Mutating an antibody against ketohydroxyglutarate aldolase

The surface this antibody covers on ketohydroxyglutarate aldolase from Actinomycetes is a stretch of beta strands bordered by helices and a loop. It mixes a cluster of leucines with charged and polar side chains, so a binder meets both greasy and water-loving chemistry here.

The target sequence is: MGSPLARYSVTVDDGHLSDLDAVASALRESGMQVERVLGSLGLITGSAPPDARPSLLAVEGVTSVDEQLRYSLPPPDAPVQ

The binder is an antibody Fv, and it starts as: VH: QVQLQESGPGLVKPSETLSLTCTVSGFSPGINFYHWVRQAPGKGLEWLGVIDDNGRKQYNTPFTSRLTISVDTSKNQFSLKLSSVTAADTAVYYCARVDTSYNPHWGQGTLVTVSS VL: EIVLTQSPDFQSVTPKEKVTITCRASQSVSKILHWYQQKPDQSPKLLIKHASELASGIPSRFSGSGSGTDFTLTINSLEAEDAATYYCQQDFSRIITFGQGTKLEIK

A model of the two together, with the target as the first chain:
Amino acid sequence: MGSPLARYSVTVDDGHLSDLDAVASALRESGMQVERVLGSLGLITGSAPPDARPSLLAVEGVTSVDEQLRYSLPPPDAPVQ
Amino acid sequence: QVQLQESGPGLVKPSETLSLTCTVSGFSPGINFYHWVRQAPGKGLEWLGVIDDNGRKQYNTPFTSRLTISVDTSKNQFSLKLSSVTAADTAVYYCARVDTSYNPHWGQGTLVTVSS
Amino acid sequence: EIVLTQSPDFQSVTPKEKVTITCRASQSVSKILHWYQQKPDQSPKLLIKHASELASGIPSRFSGSGSGTDFTLTINSLEAEDAATYYCQQDFSRIITFGQGTKLEIK
Repeated sequence: MGSPLARYSVTVDDGHLSDLDAVASALRESGMQVERVLGSLGLITGSAPPDARPSLLAVEGVTSVDEQLRYSLPPPDAPVQ
Repeated sequence: QVQLQESGPGLVKPSETLSLTCTVSGFSPGINFYHWVRQAPGKGLEWLGVIDDNGRKQYNTPFTSRLTISVDTSKNQFSLKLSSVTAADTAVYYCARVDTSYNPHWGQGTLVTVSS
Repeated sequence: EIVLTQSPDFQSVTPKEKVTITCRASQSVSKILHWYQQKPDQSPKLLIKHASELASGIPSRFSGSGSGTDFTLTINSLEAEDAATYYCQQDFSRIITFGQGTKLEIK
């Protein structure tokens, strides 16, 4: 039942940039773990199961949902601290 | 480990174009966001703009007519051009790269002086 | 444009004491507010991200709180190495802005 999480960048249309909190809340309700809101580019990033992608696309204000690609694991060159 | 290094002329004449390059070393998968920030001597930090790996960009309002930020992913570089400079553009210029989880890495900064 | 106003502009403090720095946004930035430390001739260093999340490698004497328009950076038991200028920064809006800075000196 549990799907692995994929990382997504969600693009928000210009008309909802003043409502990014509401868009982020709706994305969370659709199964996204929101990690970052980047208002300068109208992006909300985070992780979700791949089967949630259609629900994320259906959120009002969302123009695209793009997978951040390549790995479902931590990057191999993550900082050692 | 990600490292950034600014490069370019430290002295620019008024009315000319300030041009800087930031070289990024170290791998970071996913979409990254490349910022330019400056700091006039004795003053606070001023954000200039951002570009991402896909070429999406946003500039700070006072700079929209003078500023161009670009990225060359094949060279792991991004750049800044600021046209028609005056003494008010004298500052330390920082490049920074930020990932999708907000983990920033900053260059060491480079002083650019605008003087005749 | 969202203006971030820090308080105080300057503070001279005794080691081991608690320091509180505030940042007030002219309109809500949700939790999309970060704190940076900058020492002379150095680049800014992230301390706190998203209002309250401690950045990797930052000592636990640093903490942050707040949401919306009112944010606080707290330094418990100040160390001499904490002498620096501190900036809040938001990236909630289309235009990223920094606070004007708070300079801390150690007595």

All the structures and binding outcomes here come from computational prediction, and none has been measured. Each variant is compared with the parent sequence, meaning the best design up to that point. Binder residues are marked VH or VL and are numbered sequentially along each chain, without an antibody numbering scheme.

Problem: How do VH I31L and VH V98D together change affinity for the target?

Solution: They are predicted to raise it greatly, and both enter the parent sequence. In CDR-H3, the valine only grazes target R36, whereas the aspartate forms a salt bridge with it. In CDR-H1, the isoleucine brushes target S9, and the leucine adds light contact with target L43 and Q68. Pairing a negative charge with the arginine is the likeliest explanation, though neither mutation is tested alone.

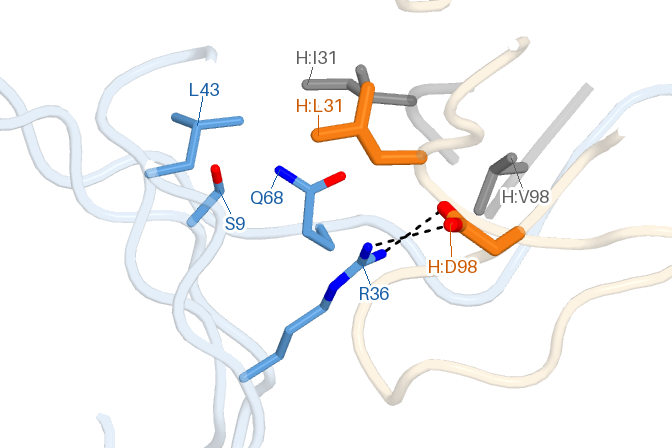
VH I31L and VH V98D are shown with old side chains in gray, new ones in orange, and target S9, R36, L43 and Q68 in blue. Here and below, any dashes link polar atoms that lie close in one sampled model; the text goes by what most predictions agree on, which may be fewer bonds.

Problem: Does the variant with VH F33I and VH R56H gain or lose affinity?

Solution: It loses predicted affinity, so the parent sequence stays. The CDR-H1 phenylalanine rests against target L38, L41 and L43, while isoleucine keeps only L38. In CDR-H2, the arginine hydrogen bonds to target T11 and lies against L43, but histidine merely skims target L41. Both shorter side chains appear to cover the leucine cluster less well.

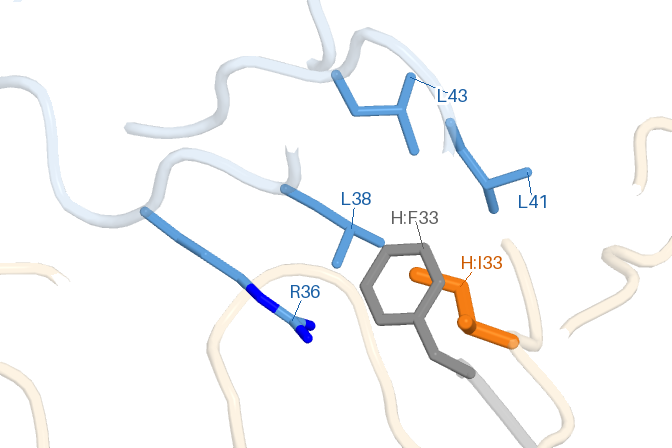
VH F33I is shown with target R36, L38, L41 and L43.

Problem: Can VH S101N with VL S93D be regarded as beneficial for engaging the target?

Solution: No, the pair is predicted to be detrimental and is dropped. The CDR-H3 serine hydrogen bonds to target E35, while asparagine makes only faint contact with target R7 and E35. In CDR-L3, serine and aspartate make the same backbone hydrogen bond to target S40. The missing bond may matter, but either mutation could be responsible.

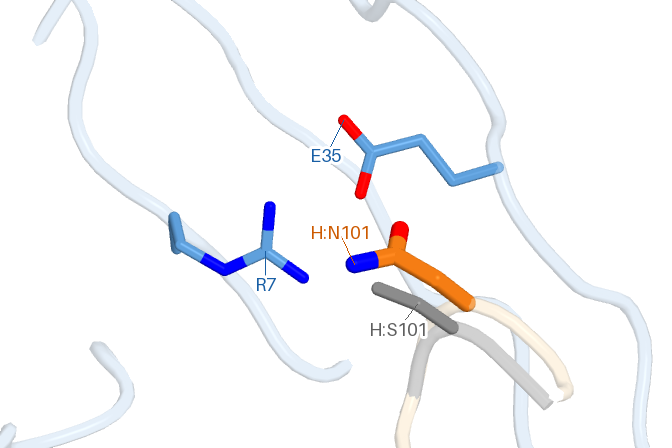
VH S101N is shown with target R7 and E35.

Problem: Would VL S30A be a gain or a loss for binding?

Solution: Neither, by prediction, and the serine stays. This CDR-L1 residue trades a hydrogen bond to target D21 for simple packing against it. The hydroxyl seems dispensable, perhaps because water can satisfy the aspartate equally well.

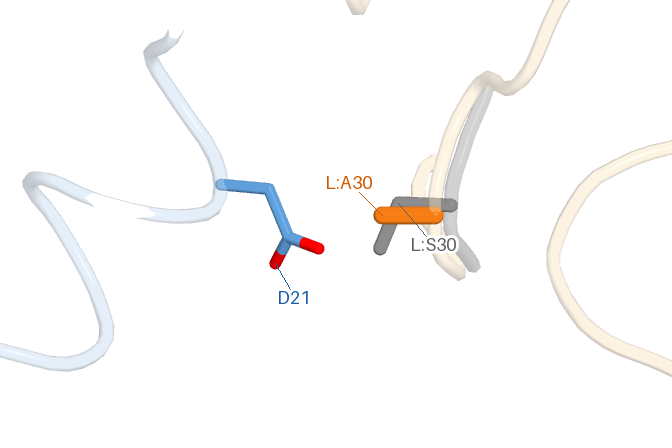
VL S30A is shown with target D21.

Problem: Is the variant with VH G30I and VL H50W a better binder than the parent sequence?

Solution: No, it is modelled as a poorer binder and is set aside. In CDR-H1, glancing contacts move from target Q68, L69 and S72 to R7 and R70. In CDR-L2, tryptophan only grazes target E35 and R36, as histidine does. Elsewhere, VH D53 gains a salt bridge to target R70, but VH R56 loses its bond to target T11 and VL F92 loses its packing against target D21. The added bulk may unsettle more than it supplies.

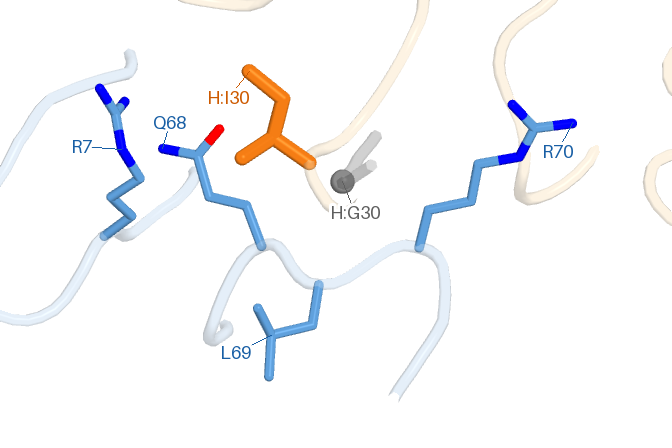
VH G30I is shown with target R7, Q68, L69 and R70.

Problem: How do VH G30N and VH Y102F change affinity?

Solution: They lower computed affinity, and neither is kept. The asparagine brushes target R7, Q68 and R70, in place of glycine's equally faint loop contacts. In CDR-H3, either aromatic ring lies against target R36. The binder shifts on the target, but these contacts offer no clear cause.

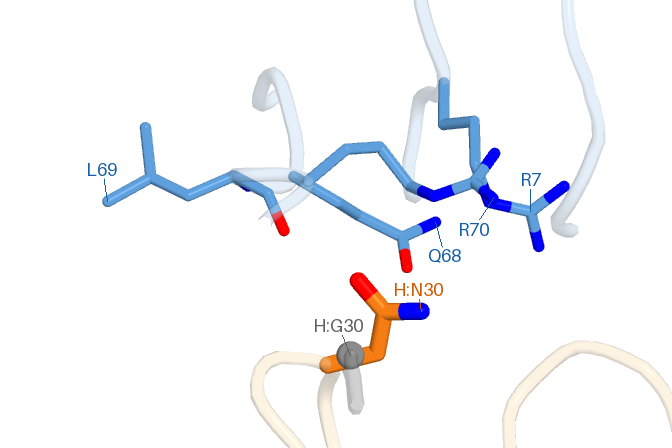
VH G30N is shown with target R7, Q68, L69 and R70.

Problem: Does the variant with VH F27T and VH D99W gain or lose affinity?

Solution: It is expected to lose affinity and is dropped. The CDR-H1 phenylalanine leans on target P74, whereas threonine finds no stable partner. The CDR-H3 tryptophan keeps the aspartate's backbone hydrogen bond to target R36, but the binder moves and VH S101 loses its bond to target E35. Removing one ring and accommodating another could both contribute.

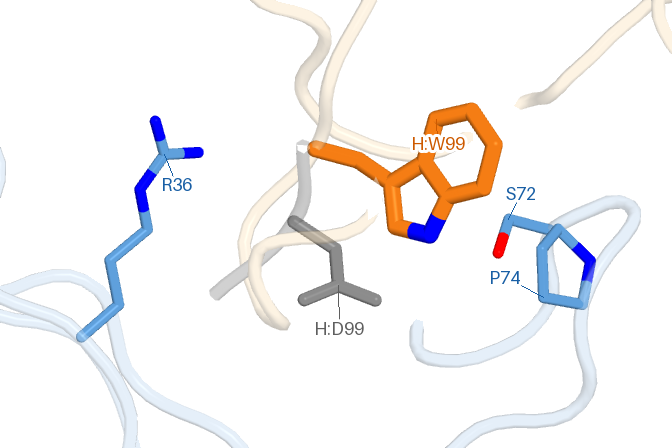
VH D99W is shown with target R36, S72 and P74.

Problem: Can VH G30S be regarded as beneficial?

Solution: No, it is predicted to be inconsequential, so glycine remains. Glycine skims target Q68, L69 and S72, and serine skims only L69. This position appears to contribute little directly and to have room for a small side chain.

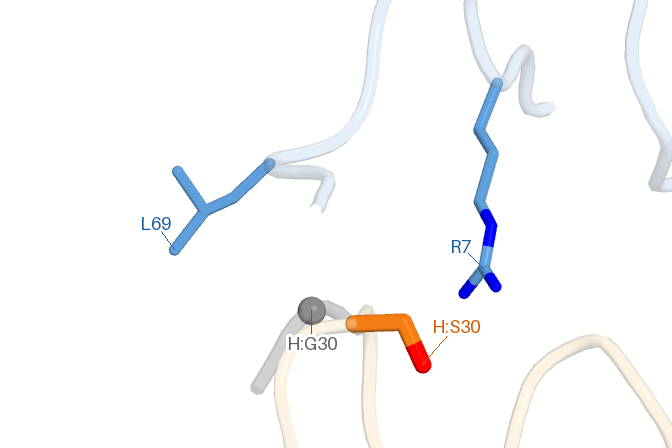
VH G30S is shown with target R7 and L69.

Problem: Would VL R94Y be a gain or a loss for binding?

Solution: It is a predicted loss, and arginine stays. The CDR-L3 arginine forms a salt bridge with target D14, while tyrosine just brushes target G39 and S40. A neutral ring cannot replace that charge pairing, which plausibly explains the result.

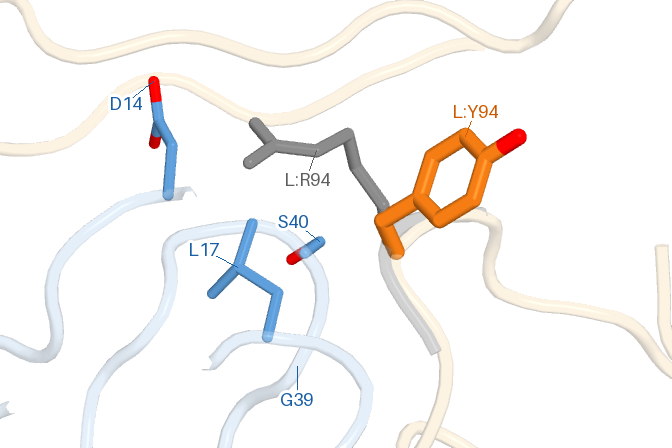
VL R94Y is shown with target D14, L17, G39 and S40.

Problem: Is the VL I32Y variant a better binder than the parent sequence?

Solution: Yes, it is modelled as the better binder and becomes the parent sequence. The CDR-L1 isoleucine sits against target V37. Tyrosine keeps that contact, lies against target R36 and hydrogen bonds to target R28. Its broad ring and polar tip seem well suited to a valine surrounded by arginines. Elsewhere, VH F27 gains packing with target Y71 and VL F92 with target V37, while VL D91 loses its packing with target L38.

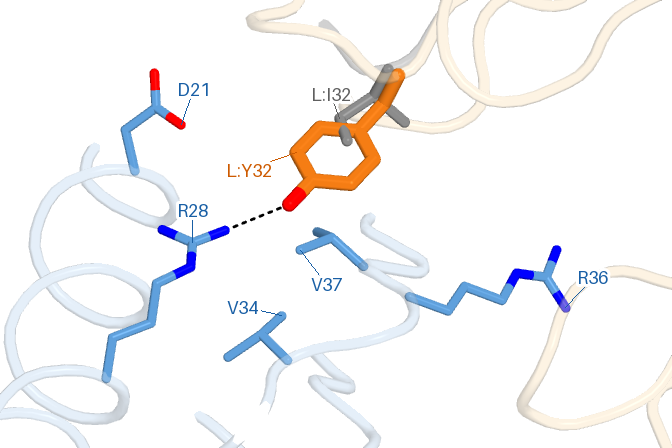
VL I32Y is shown with target D21, R28, V34, R36 and V37.

Problem: How does VH Y102F alone change affinity?

Solution: It leaves predicted affinity about the same, and tyrosine is retained. Both rings rest against target R36, suggesting that the hydroxyl adds little. Contact with target Y71 passes from VH F27 to VH P29. This points toward VH G30N as the trouble in the earlier pair, although the parent sequence has since changed.

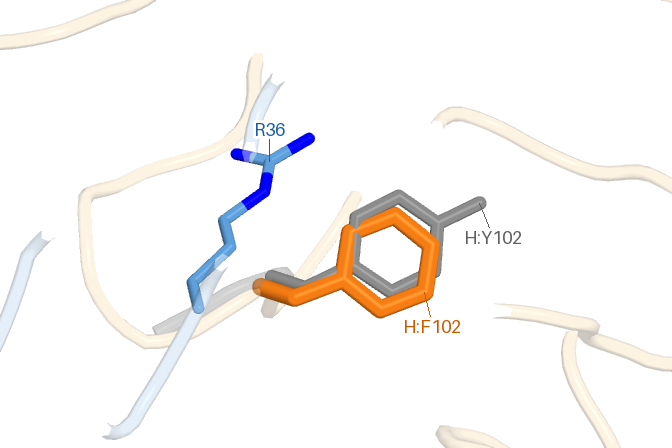
VH Y102F is shown with target R36.

Problem: Does the VL S93N variant gain or lose affinity?

Solution: It loses computed affinity, so serine stays. Both residues form a hydrogen bond from their backbone to that of target S40, so the contacts do not explain the loss. Together with the earlier variant carrying VL S93D, this hints that CDR-L3 prefers the smaller serine here.

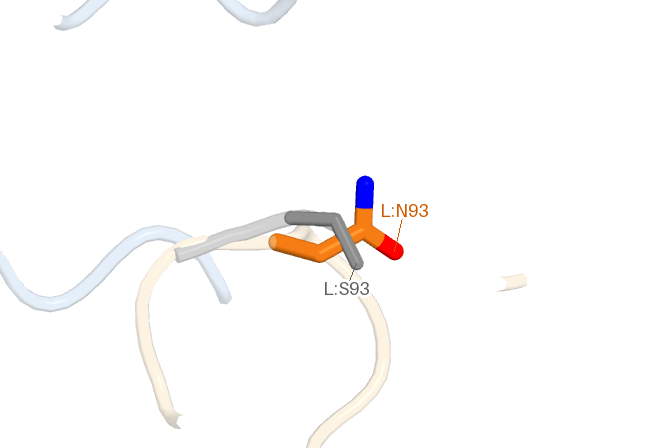
VL S93N is shown with no target residue near enough to draw.

Problem: Can VH D52E with VH D99T be regarded as beneficial?

Solution: No, the pair is predicted to be highly detrimental and is discarded. The CDR-H2 aspartate sits against target L41, whereas the longer glutamate only grazes target L41 and L43. Threonine preserves the CDR-H3 backbone bond to target R36. However, VH S101 loses its bonds to target R7 and E35, and VH F27 loses its packing with target Y71. Either mutation may disturb how the loops are seated.

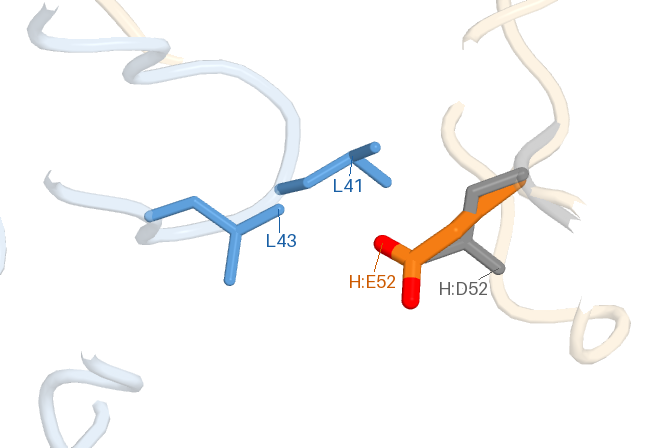
VH D52E is shown with target L41 and L43, with the parent binder laid onto the variant's pose.

Problem: Would VH T100S be a gain or a loss for binding?

Solution: Neither, as modelled, and threonine remains. Both CDR-H3 residues hydrogen bond to target R7 and meet target T45 through packing and a backbone hydrogen bond. Serine adds a bond to target Q68, and VL S30 gains packing with target D21, without evident benefit. Threonine's methyl group appears optional.

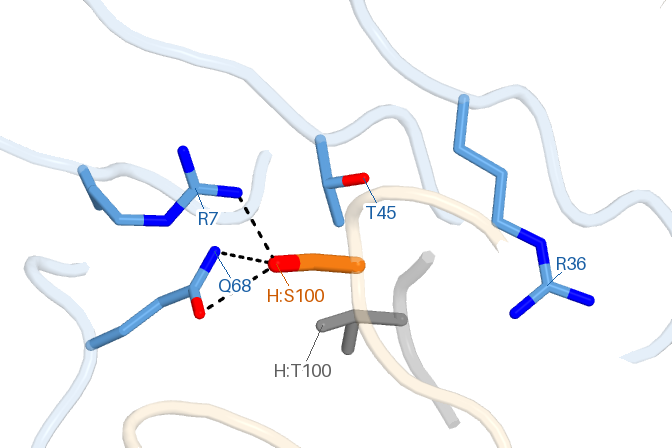
VH T100S is shown with target R7, R36, T45 and Q68.

Problem: Is the variant with VH F27I and VH D98W a better binder than the parent sequence?

Solution: No, it is predicted to be far poorer and is not kept. In the parent sequence, the phenylalanine rests against target Y71 and the aspartate forms a salt bridge with target R36. The variant cannot be placed reliably on the target, so its contacts are unknown. Swapping that charge for a bulky ring is a plausible cause, but the two mutations cannot be separated.

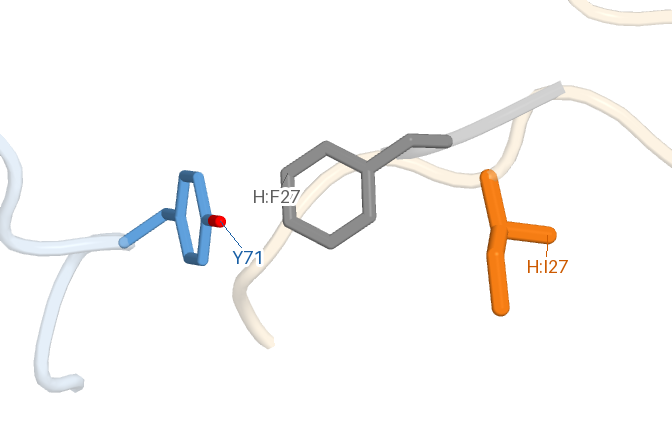
VH F27I is shown with target Y71, with the variant laid onto the parent's pose.

The best design overall carries VH I31L, VH V98D and VL I32Y. It is predicted to bind far better than the start, with a confidently modelled interface.

Its sequence is: VH: QVQLQESGPGLVKPSETLSLTCTVSGFSPGLNFYHWVRQAPGKGLEWLGVIDDNGRKQYNTPFTSRLTISVDTSKNQFSLKLSSVTAADTAVYYCARDDTSYNPHWGQGTLVTVSS VL: EIVLTQSPDFQSVTPKEKVTITCRASQSVSKYLHWYQQKPDQSPKLLIKHASELASGIPSRFSGSGSGTDFTLTINSLEAEDAATYYCQQDFSRIITFGQGTKLEIK

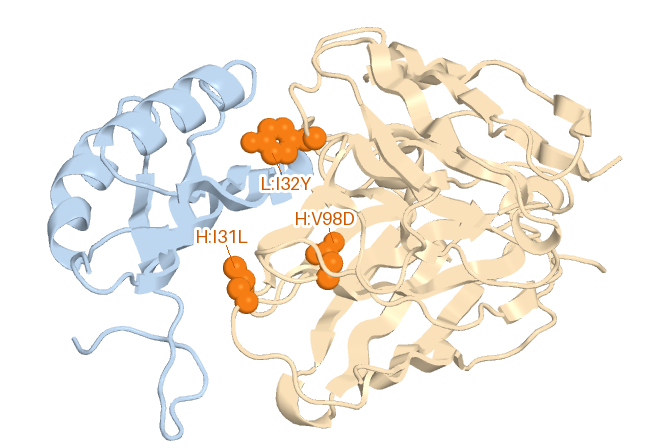
The final complex is shown with the target in pale blue, the binder in pale orange and side chains that differ from the start as orange spheres.

The predictions favor a binder that surrounds target R36, with acidic side chains at VH 98 and VL 91 and aromatic rings at VH 102 and VL 32. Tyrosine suits VL 32, where it also reaches target R28. They favor keeping the target's leucine cluster covered by the ring of VH F33, the short VH D52 and the long VH R56. Small hydroxyl side chains at VH 100 and VH 101 fit the polar patch around target R7 and E35. Serine is preferred at VL 93, and arginine over tyrosine at VL 94, although its salt bridge is absent from the final model.

Modest changes are tolerated at VL 30, VH 30, VH 100 and VH 102. The predictions argue against shrinking the rings at VH 27 and VH 33, replacing the aspartates at VH 52, VH 98 and VH 99, or adding bulk at VH 30 and VL 50, though each of those warnings rests on paired mutations.